Student: The target is terephthalate 1,2-dioxygenase from Alphaproteobacteria: MDVETTFKVQDLLARYIQALDHDRLEDWPDFFTDSCRYLVTTADNLAQGMPIGMIYATSRAMLRDRVRSLRDANVYEAQRYRHMIAPPVIERGEGGIVRAQTSFMVVRIMHTGETMMFVTGRYDDRILLDDADTPRFVEKTVVLDSRQIDTLLAIPI

The starting design is a 94-residue minibinder: GKTITKTIKIPVSDKDKKDYIYSAINDGIIIAQQIAKQNGFDPTKPTIKSEDGKNEPKWDKDKGIKVSDKLENFTVSVKDKDGNTLTVKVKFKI

Backbone model:
Amino acid sequence: MDVETTFKVQDLLARYIQALDHDRLEDWPDFFTDSCRYLVTTADNLAQGMPIGMIYATSRAMLRDRVRSLRDANVYEAQRYRHMIAPPVIERGEGGIVRAQTSFMVVRIMHTGETMMFVTGRYDDRILLDDADTPRFVEKTVVLDSRQIDTLLAIPI
Amino acid sequence: GKTITKTIKIPVSDKDKKDYIYSAINDGIIIAQQIAKQNGFDPTKPTIKSEDGKNEPKWDKDKGIKVSDKLENFTVSVKDKDGNTLTVKVKFKI
Repeated sequence: MDVETTFKVQDLLARYIQALDHDRLEDWPDFFTDSCRYLVTTADNLAQGMPIGMIYATSRAMLRDRVRSLRDANVYEAQRYRHMIAPPVIERGEGGIVRAQTSFMVVRIMHTGETMMFVTGRYDDRILLDDADTPRFVEKTVVLDSRQIDTLLAIPI
Repeated sequence: GKTITKTIKIPVSDKDKKDYIYSAINDGIIIAQQIAKQNGFDPTKPTIKSEDGKNEPKWDKDKGIKVSDKLENFTVSVKDKDGNTLTVKVKFKI
């Protein structure tokens, strides 16, 4: 994988998690193409072929709807999150698309100041690289490692 | 027991497309459950009632979300061990 492609993918991922961790949710839909797929699921659900995960969107407009819902409900401000990601494993696809798998962990910072492990997982991403435009996700599948669904995820991950 | 009521509004960019309807109902349920958890309630056994009594979504931790074909307001209610109730009114905004 050439250096320029690797940098573009790493930069996209770095900007993505920074926006989420810095409560810039209004920026989140712009990381995606207009027609896209965003799916949050678990490894168990994915292995069992569950047709729809815990969170599903097929357009930037739906992602914008979700951000408005979170702001109107004021649920996101209750907790702070910090993403940590490993370097992505990148493969070329067709037509300017690259595929990236990125391991991640998210910690939760409570209002009490306590820092707790929240979730671990991977991103399975399809990314459009375009010389005339910033790289964007065509597809992001967030595969959580937890087998227990005691963590409800209204927040973007 | 005490009853706490909260209202959330879920915007829906296209109420005539099935994936938008699914996404909106899914968002309403998950956000209501997160509100419940953040207020100290167990979110895993919600009672969901549709406003029209007909187009009632369902949530189950093993089966996921089952939606109707029609976008209808609903409530999500949970109880704690002391008999307190949290009710989240989910309203859709076109």

How does it sit?

Tutor: All structures and outcomes here are computed predictions, untested by experiment. The binder's first helix lies along the target, with Asp19 and Tyr20 on target Met62, Asp27 paired with target Arg66, and Gln34 and Ile35 on target Val75. The binder's first strand and following loop run beside target Asp65, Arg68, Ser69 and Ala73.

Student: Binder Gln34, in the helix, rests on target Val75. How does the mutation Q34K compare with the parent, our best design so far?

Tutor: It probably underperforms the parent. Lys34 keeps that contact and adds target Ala154, but placing a charge among nonpolar side chains without a partner may cost more than it gains.

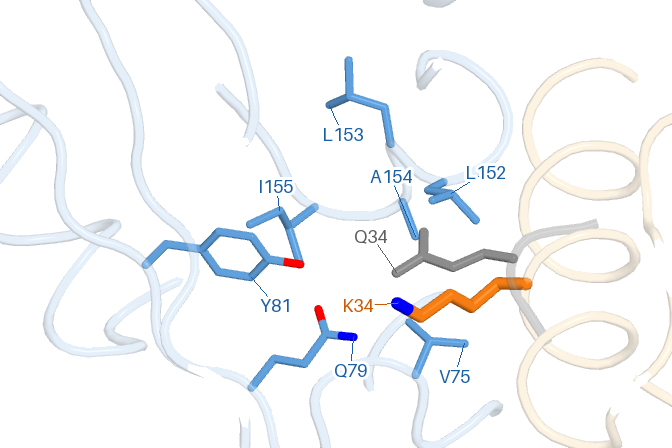
Q34K near target Val75 and Ala154, with the old side chain gray, the new one orange and target residues blue. Each close-up shows one of several predicted models, with close polar atoms joined by dashes; the text goes by what most predictions agree on, which may be fewer bonds.

Student: Binder Lys9, in the first strand, grazes target Ser69 and Asp72, while Tyr20 hydrogen-bonds to target Ser59 and covers Met62. Does K9I with Y20L retain, exceed or fall short of the parent's binding?

Tutor: It is predicted to fall far short. No reliable pose emerges, so there are no new contacts to interpret. Leucine cannot make tyrosine's side-chain hydrogen bond, but either mutation could be responsible.

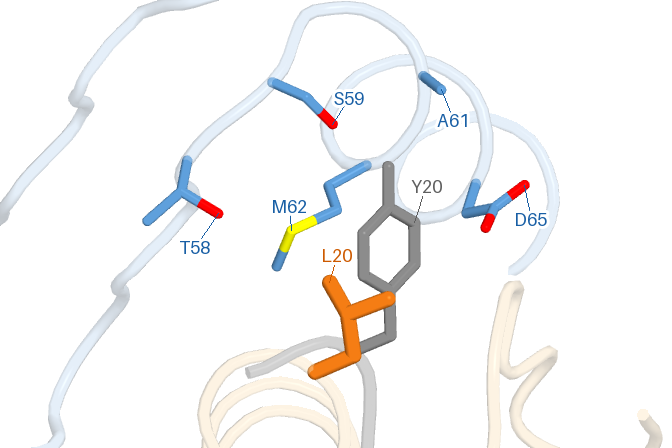
Y20L near target Ser59, Ala61 and Met62.

Student: Binder Asp27, in mid-helix, forms a salt bridge with target Arg66. What does D27N do to binding?

Tutor: It strengthens predicted binding and becomes the parent. Asn27 still lies against Arg66, now with a hydrogen bond. Binder Ser23 gains target Met62, and binder Gln38 moves its hydrogen bond from the backbone of target Val75 to that of Tyr76. A neutral amide may be cheaper to bury, especially near the target's acidic Asp65.

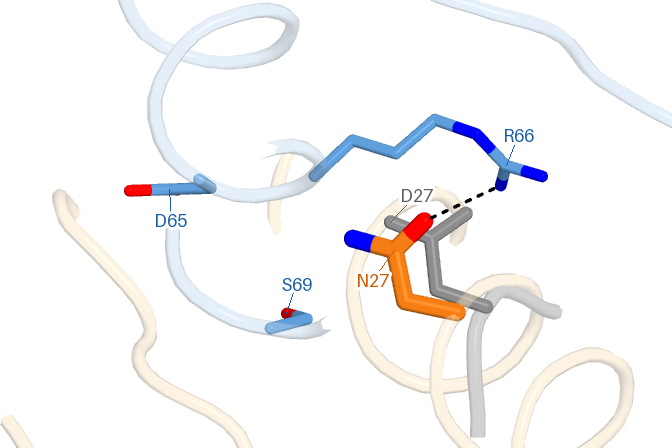
D27N near target Asp65, Arg66 and Ser69.

Student: In the binder helix, Ser23 touches target Met62 and Gln33 touches target Leu152. Does S23Y with Q33E give better affinity?

Tutor: No, much poorer predicted affinity, with no dependable pose. Tyrosine may be too bulky for serine's space, or glutamate's charge may sit badly against leucine. This step cannot separate the two.

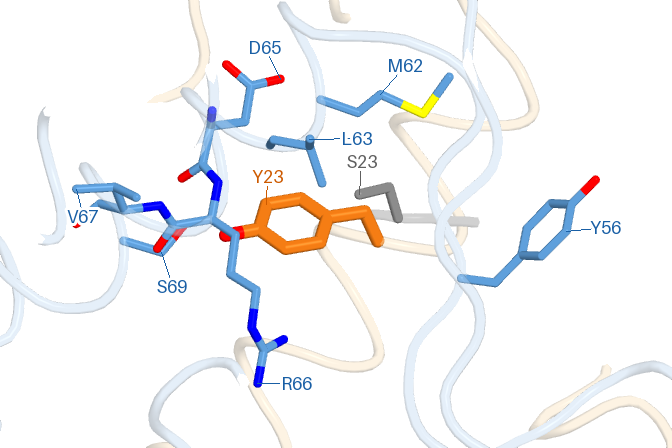
S23Y laid onto the parent's pose, near target Tyr56, Met62 and Arg66.

Student: In a binder loop, Asp62 brushes target Asn45 and Gln148, and Lys63 brushes target Met50. Any binding penalty from D62N with K63A?

Tutor: None predicted, and no bonus either, so the parent stays. Neither new residue holds a lasting target contact, which suggests these side chains contribute little.

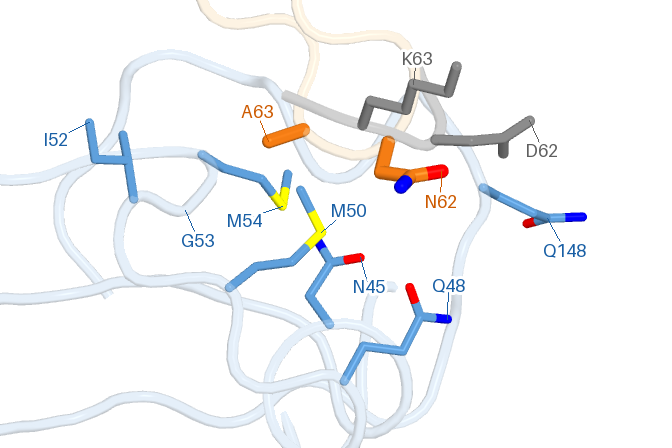
D62N and K63A near target Asn45, Met50 and Gln148.

Student: Binder Tyr20 bonds to target Ser59 and lies on Ala61 and Met62. Binder Tyr22 touches target Ile52 and Tyr56 and bonds to the Gly53 backbone. How does Y20A with Y22Q compare?

Tutor: It probably underperforms the parent. Ala20 keeps only Met62, Gln22 has no stable contact, and the pose shifts. Removing both rings likely sacrifices packing along with the hydrogen bonds.

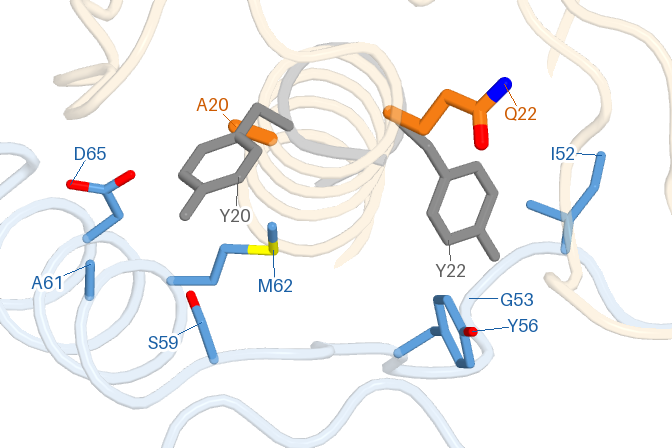
Y20A and Y22Q near target Ile52, Tyr56, Ser59 and Met62.

Student: Binder Tyr20 and Asn27 hydrogen-bond to target Ser59 and Arg66, respectively. Does Y20H with N27D retain, exceed or fall short of the parent's binding?

Tutor: It is expected to fall far short. His20 touches only target Met62, Asp27 restores the salt bridge, and binder Gln33 and Pro43 leave target Leu152. Undoing the favorable D27N probably adds to the cost of losing tyrosine.

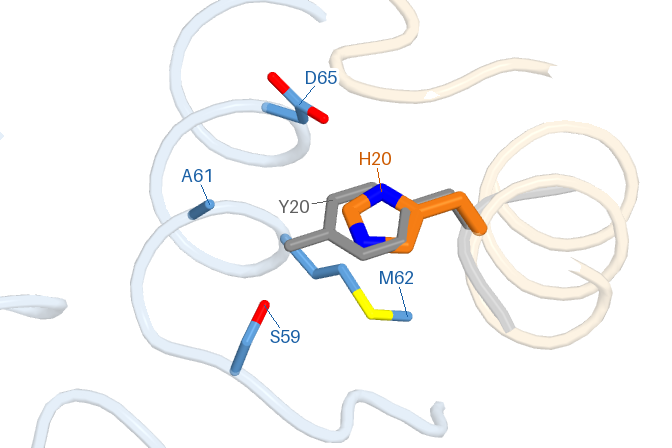
Y20H near target Ser59, Ala61 and Met62.

Student: Binder Ile8, in the first strand, rests on target Ala73. In the following loop, Ser13 bonds to target Asp65 through both backbone and side chain. What does I8F with S13K do?

Tutor: It greatly weakens predicted binding, leaving no trustworthy pose. Lysine may be too long to reproduce serine's hold on Asp65, and phenylalanine may crowd Ala73, but neither is tested alone.

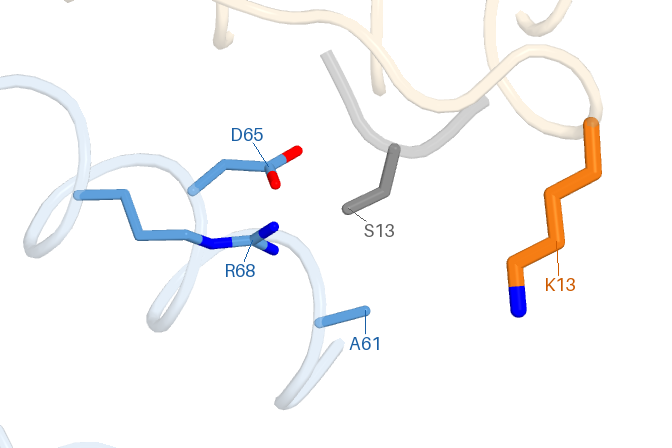
S13K laid onto the parent's pose, near target Ala61, Asp65 and Arg68.

Student: Binder Ser13 has that double hold on target Asp65, while Trp59, in the binder's third strand, has no steady contact. Does S13E with W59H improve affinity?

Tutor: No, computed affinity is much poorer. Glu13 keeps the backbone bond, touches target Ala61 and pairs with Arg68, but puts its negative charge beside Asp65. His59 stays unengaged. The pose shifts, and hydrogen bonds to target Thr58 and Met54 disappear. Charge repulsion plausibly outweighs the new salt bridge.

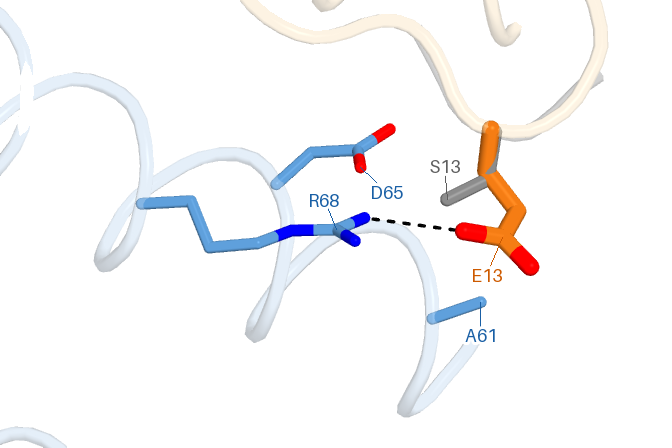
S13E near target Ala61, Asp65 and Arg68.

Student: Binder Ala36, in the helix, has no regular contact with the target. Any penalty from A36L?

Tutor: None expected, and no bonus, so it is not carried forward. Binder Ile31 and Gln38 pick up target Val75, but Leu36 itself stays out of contact, presumably leaving its extra bulk unused.

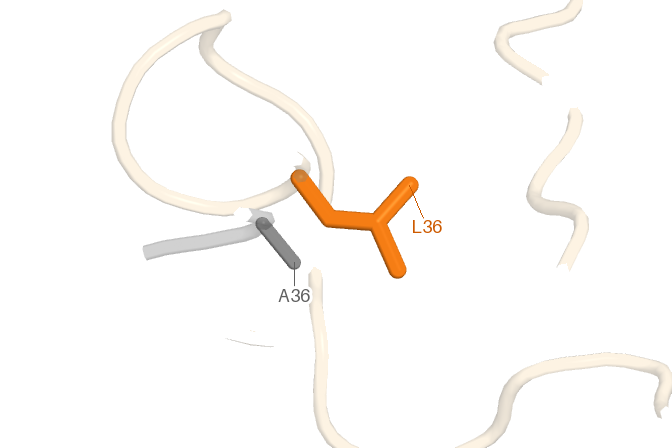
A36L, with no target residue close enough to draw.

Student: Binder Tyr20 engages target Ser59, Ala61 and Met62. How does Y20I alone compare with the parent?

Tutor: It probably does worse. Ile20 only skims target Ala61, Met62 and Asp65 and loses the Ser59 bond. Binder Asp19, Asn26 and Gln38 also lose hydrogen bonds. This isolates position 20 and suggests that hydrophobicity cannot substitute for tyrosine's reach and hydroxyl.

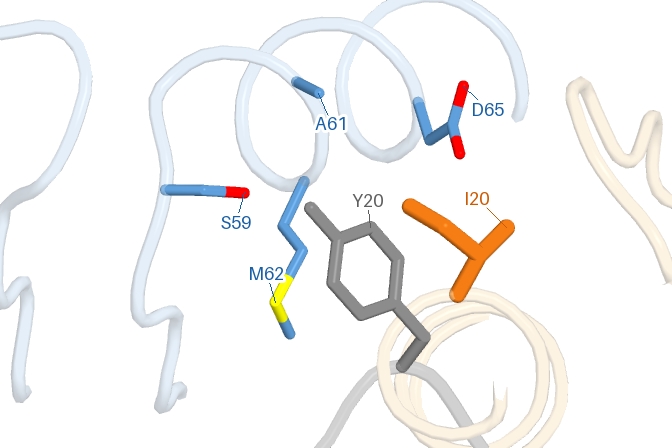
Y20I near target Ser59, Ala61, Met62 and Asp65.

Student: Binder Asp19, in the helix, bonds to target Thr58 and touches Met62. Binder Lys61, in a loop, touches target Gln148. Does D19N with K61F retain, exceed or fall short of the parent's binding?

Tutor: It falls far short in the prediction. The pose moves, with Asn19 bonding to target Asp65 and Phe61 lying on target Pro51, while binder Ile10, Asn26 and Gln38 lose contacts. Either mutation may draw the binder out of its better alignment.

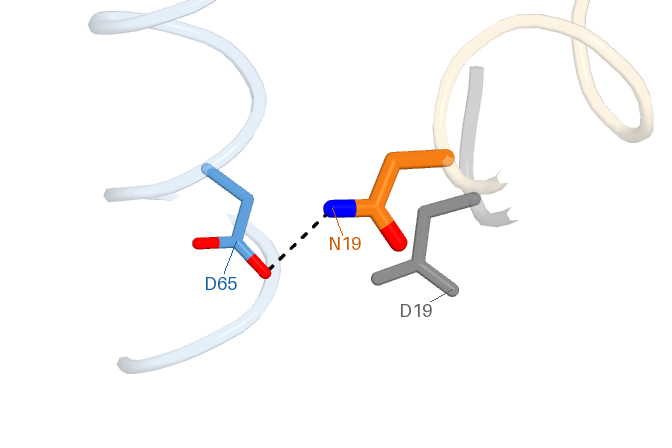
D19N near target Asp65, with the old binder laid onto the new pose.

Student: Binder Lys15, in the loop before the helix, has no lasting contact. Binder Gln34 now touches target Val75 and Ala154 and bonds to Glu77. What does K15P with Q34K do?

Tutor: It strengthens modelled binding, and both mutations join the parent. Lys34 lies on target Val75 and Leu152 and forms a salt bridge with Glu77, while binder Lys37 no longer sits near the like charge of target Arg108. Pro15 makes no steady contact but may stiffen the loop. Q34K lost earlier without that salt bridge, so either its setting now suits it or proline supplies the gain.

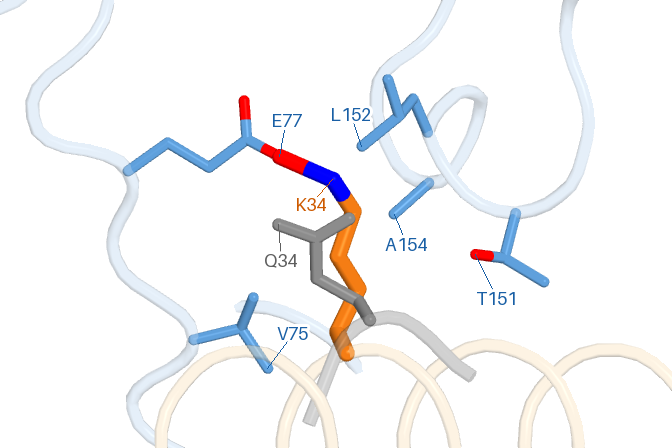
Q34K near target Val75, Glu77 and Leu152.

Student: Binder Asp19 and Tyr20 bond to target Thr58 and Ser59, and both touch Met62. Does D19N with Y20L give better affinity than this parent?

Tutor: No, far poorer predicted affinity. Both new residues still touch target Met62, and Leu20 keeps Ala61, but both hydrogen bonds are gone. Packing alone appears insufficient on this patch.

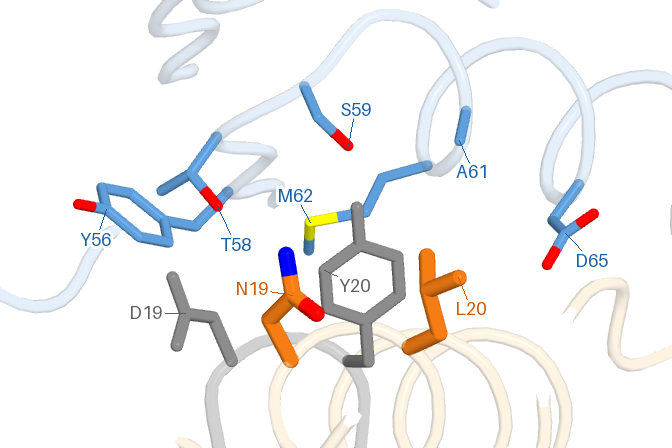
D19N and Y20L near target Thr58, Ser59 and Met62.

Student: Binder Val12, in the loop after the first strand, only grazes target Asp65. Any penalty from V12E?

Tutor: Yes, a large predicted penalty. Glu12 also only grazes Asp65, but binder Tyr20 loses its bond to target Ser59, and binder Asp19 moves from target Met62 to Tyr56. Charge repulsion or a disturbed loop could contribute.

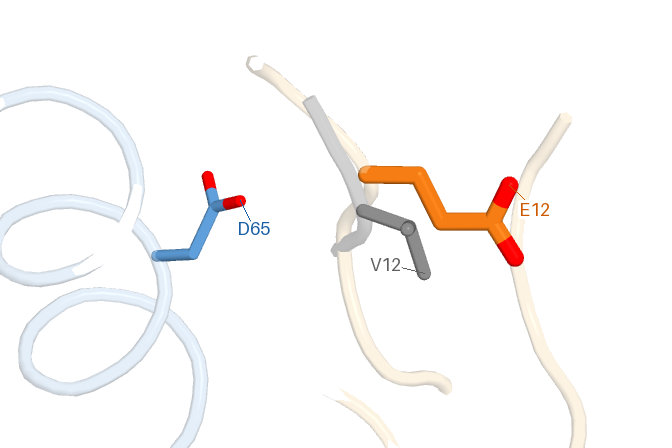
V12E near target Asp65.

Student: In the binder helix, Tyr22 rests on target Tyr56, and Gln38 bonds to the backbone of target Tyr76. How does Y22W with Q38M compare?

Tutor: It probably matches the parent, which stays. The pose shifts: Trp22 has no stable contact, Met38 lies against Tyr76, and binder Lys63 reaches target Tyr56. The new packing may offset what is lost.

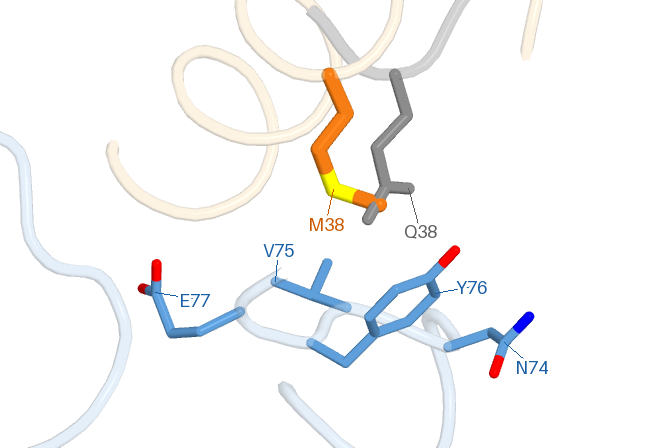
Q38M near target Val75, Tyr76 and Glu77.

Student: Back at binder Val12, with its faint contact to target Asp65, does V12N retain, exceed or fall short of the parent's binding?

Tutor: It is predicted to fall far short. Asn12 grazes Asp65 just as valine does, so the contacts don't explain it. Since neutral asparagine and charged glutamate both lose, repulsion cannot be the whole story. Valine may support the binder's own loop structure.

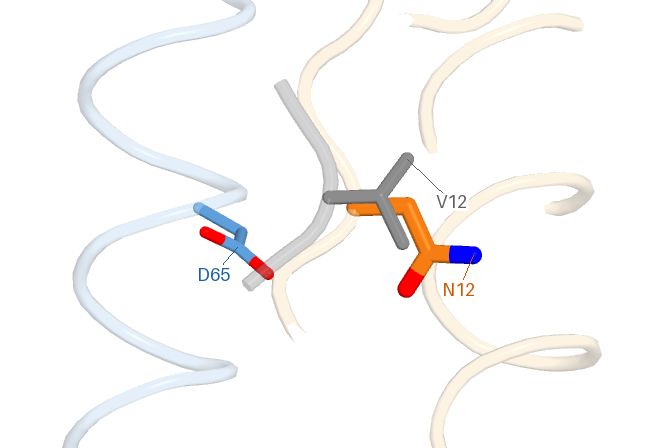
V12N near target Asp65.

Student: Binder Pro11, in the first strand, touches target Asp65, Arg68 and Ser69. Binder Lys66, in the fourth strand, has no regular contact. What does P11T with K66Y do?

Tutor: It strengthens predicted binding, and both are kept. Thr11 still touches Asp65 and Arg68, and its backbone hydrogen-bonds to Ser69. Tyr66 lies on target Pro51 and Gly53 and bonds to the Pro51 backbone. Binder Ser23 also engages target Tyr56. Replacing proline frees a backbone NH, and tyrosine widens the interface, so either could explain the gain.

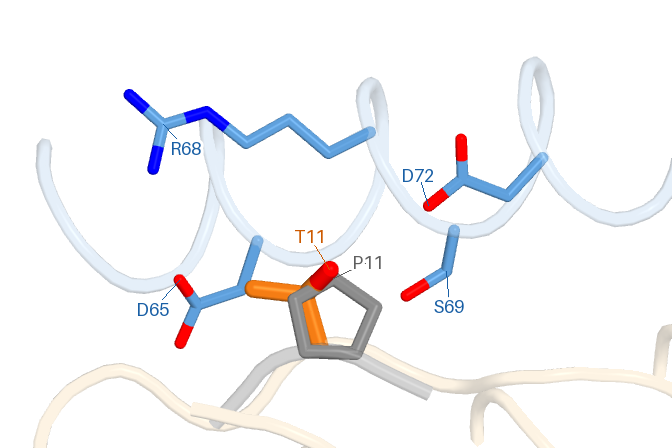
P11T near target Asp65, Arg68 and Ser69.

Student: Which design is best overall?

Tutor: The one carrying P11T, K15P, D27N, Q34K and K66Y, predicted to bind far better than the start: GKTITKTIKITVSDPDKKDYIYSAINNGIIIAQKIAKQNGFDPTKPTIKSEDGKNEPKWDKDKGIYVSDKLENFTVSVKDKDGNTLTVKVKFKI

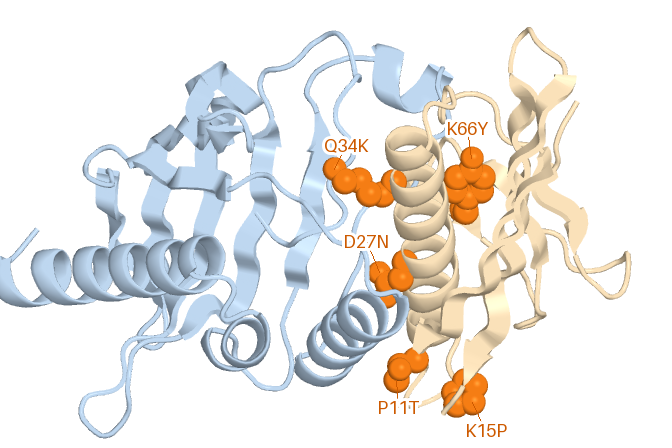
The final complex, with the target pale blue, the binder pale orange and side chains that differ from the start as orange spheres.

Student: What does this target want from a binder?

Tutor: The predictions favor a precise polar fit around target residues 58 to 69. On the binder, that means a small hydroxyl at Ser13 for target Asp65, Asp19 and Tyr20 for target Thr58 and Ser59, and neutral Asn27 for target Arg66. They also favor keeping binder Val12, although it hardly meets the target.

Along the helix, binder Ile30, Ile31 and Ile35 supply nonpolar packing, though no step varies them. The best design also has Lys34 paired with target Glu77, Thr11 bonded to target Ser69, Tyr66 over target Pro51, and Pro15 in the loop, each favored only as part of a pair of mutations.

The predictions argue against polar replacements at binder position 12, replacing Tyr20, and an acid at 27. With less certainty, because the mutations come in pairs, they also disfavor long charged side chains at 13, asparagine at 19 and bulk at 23.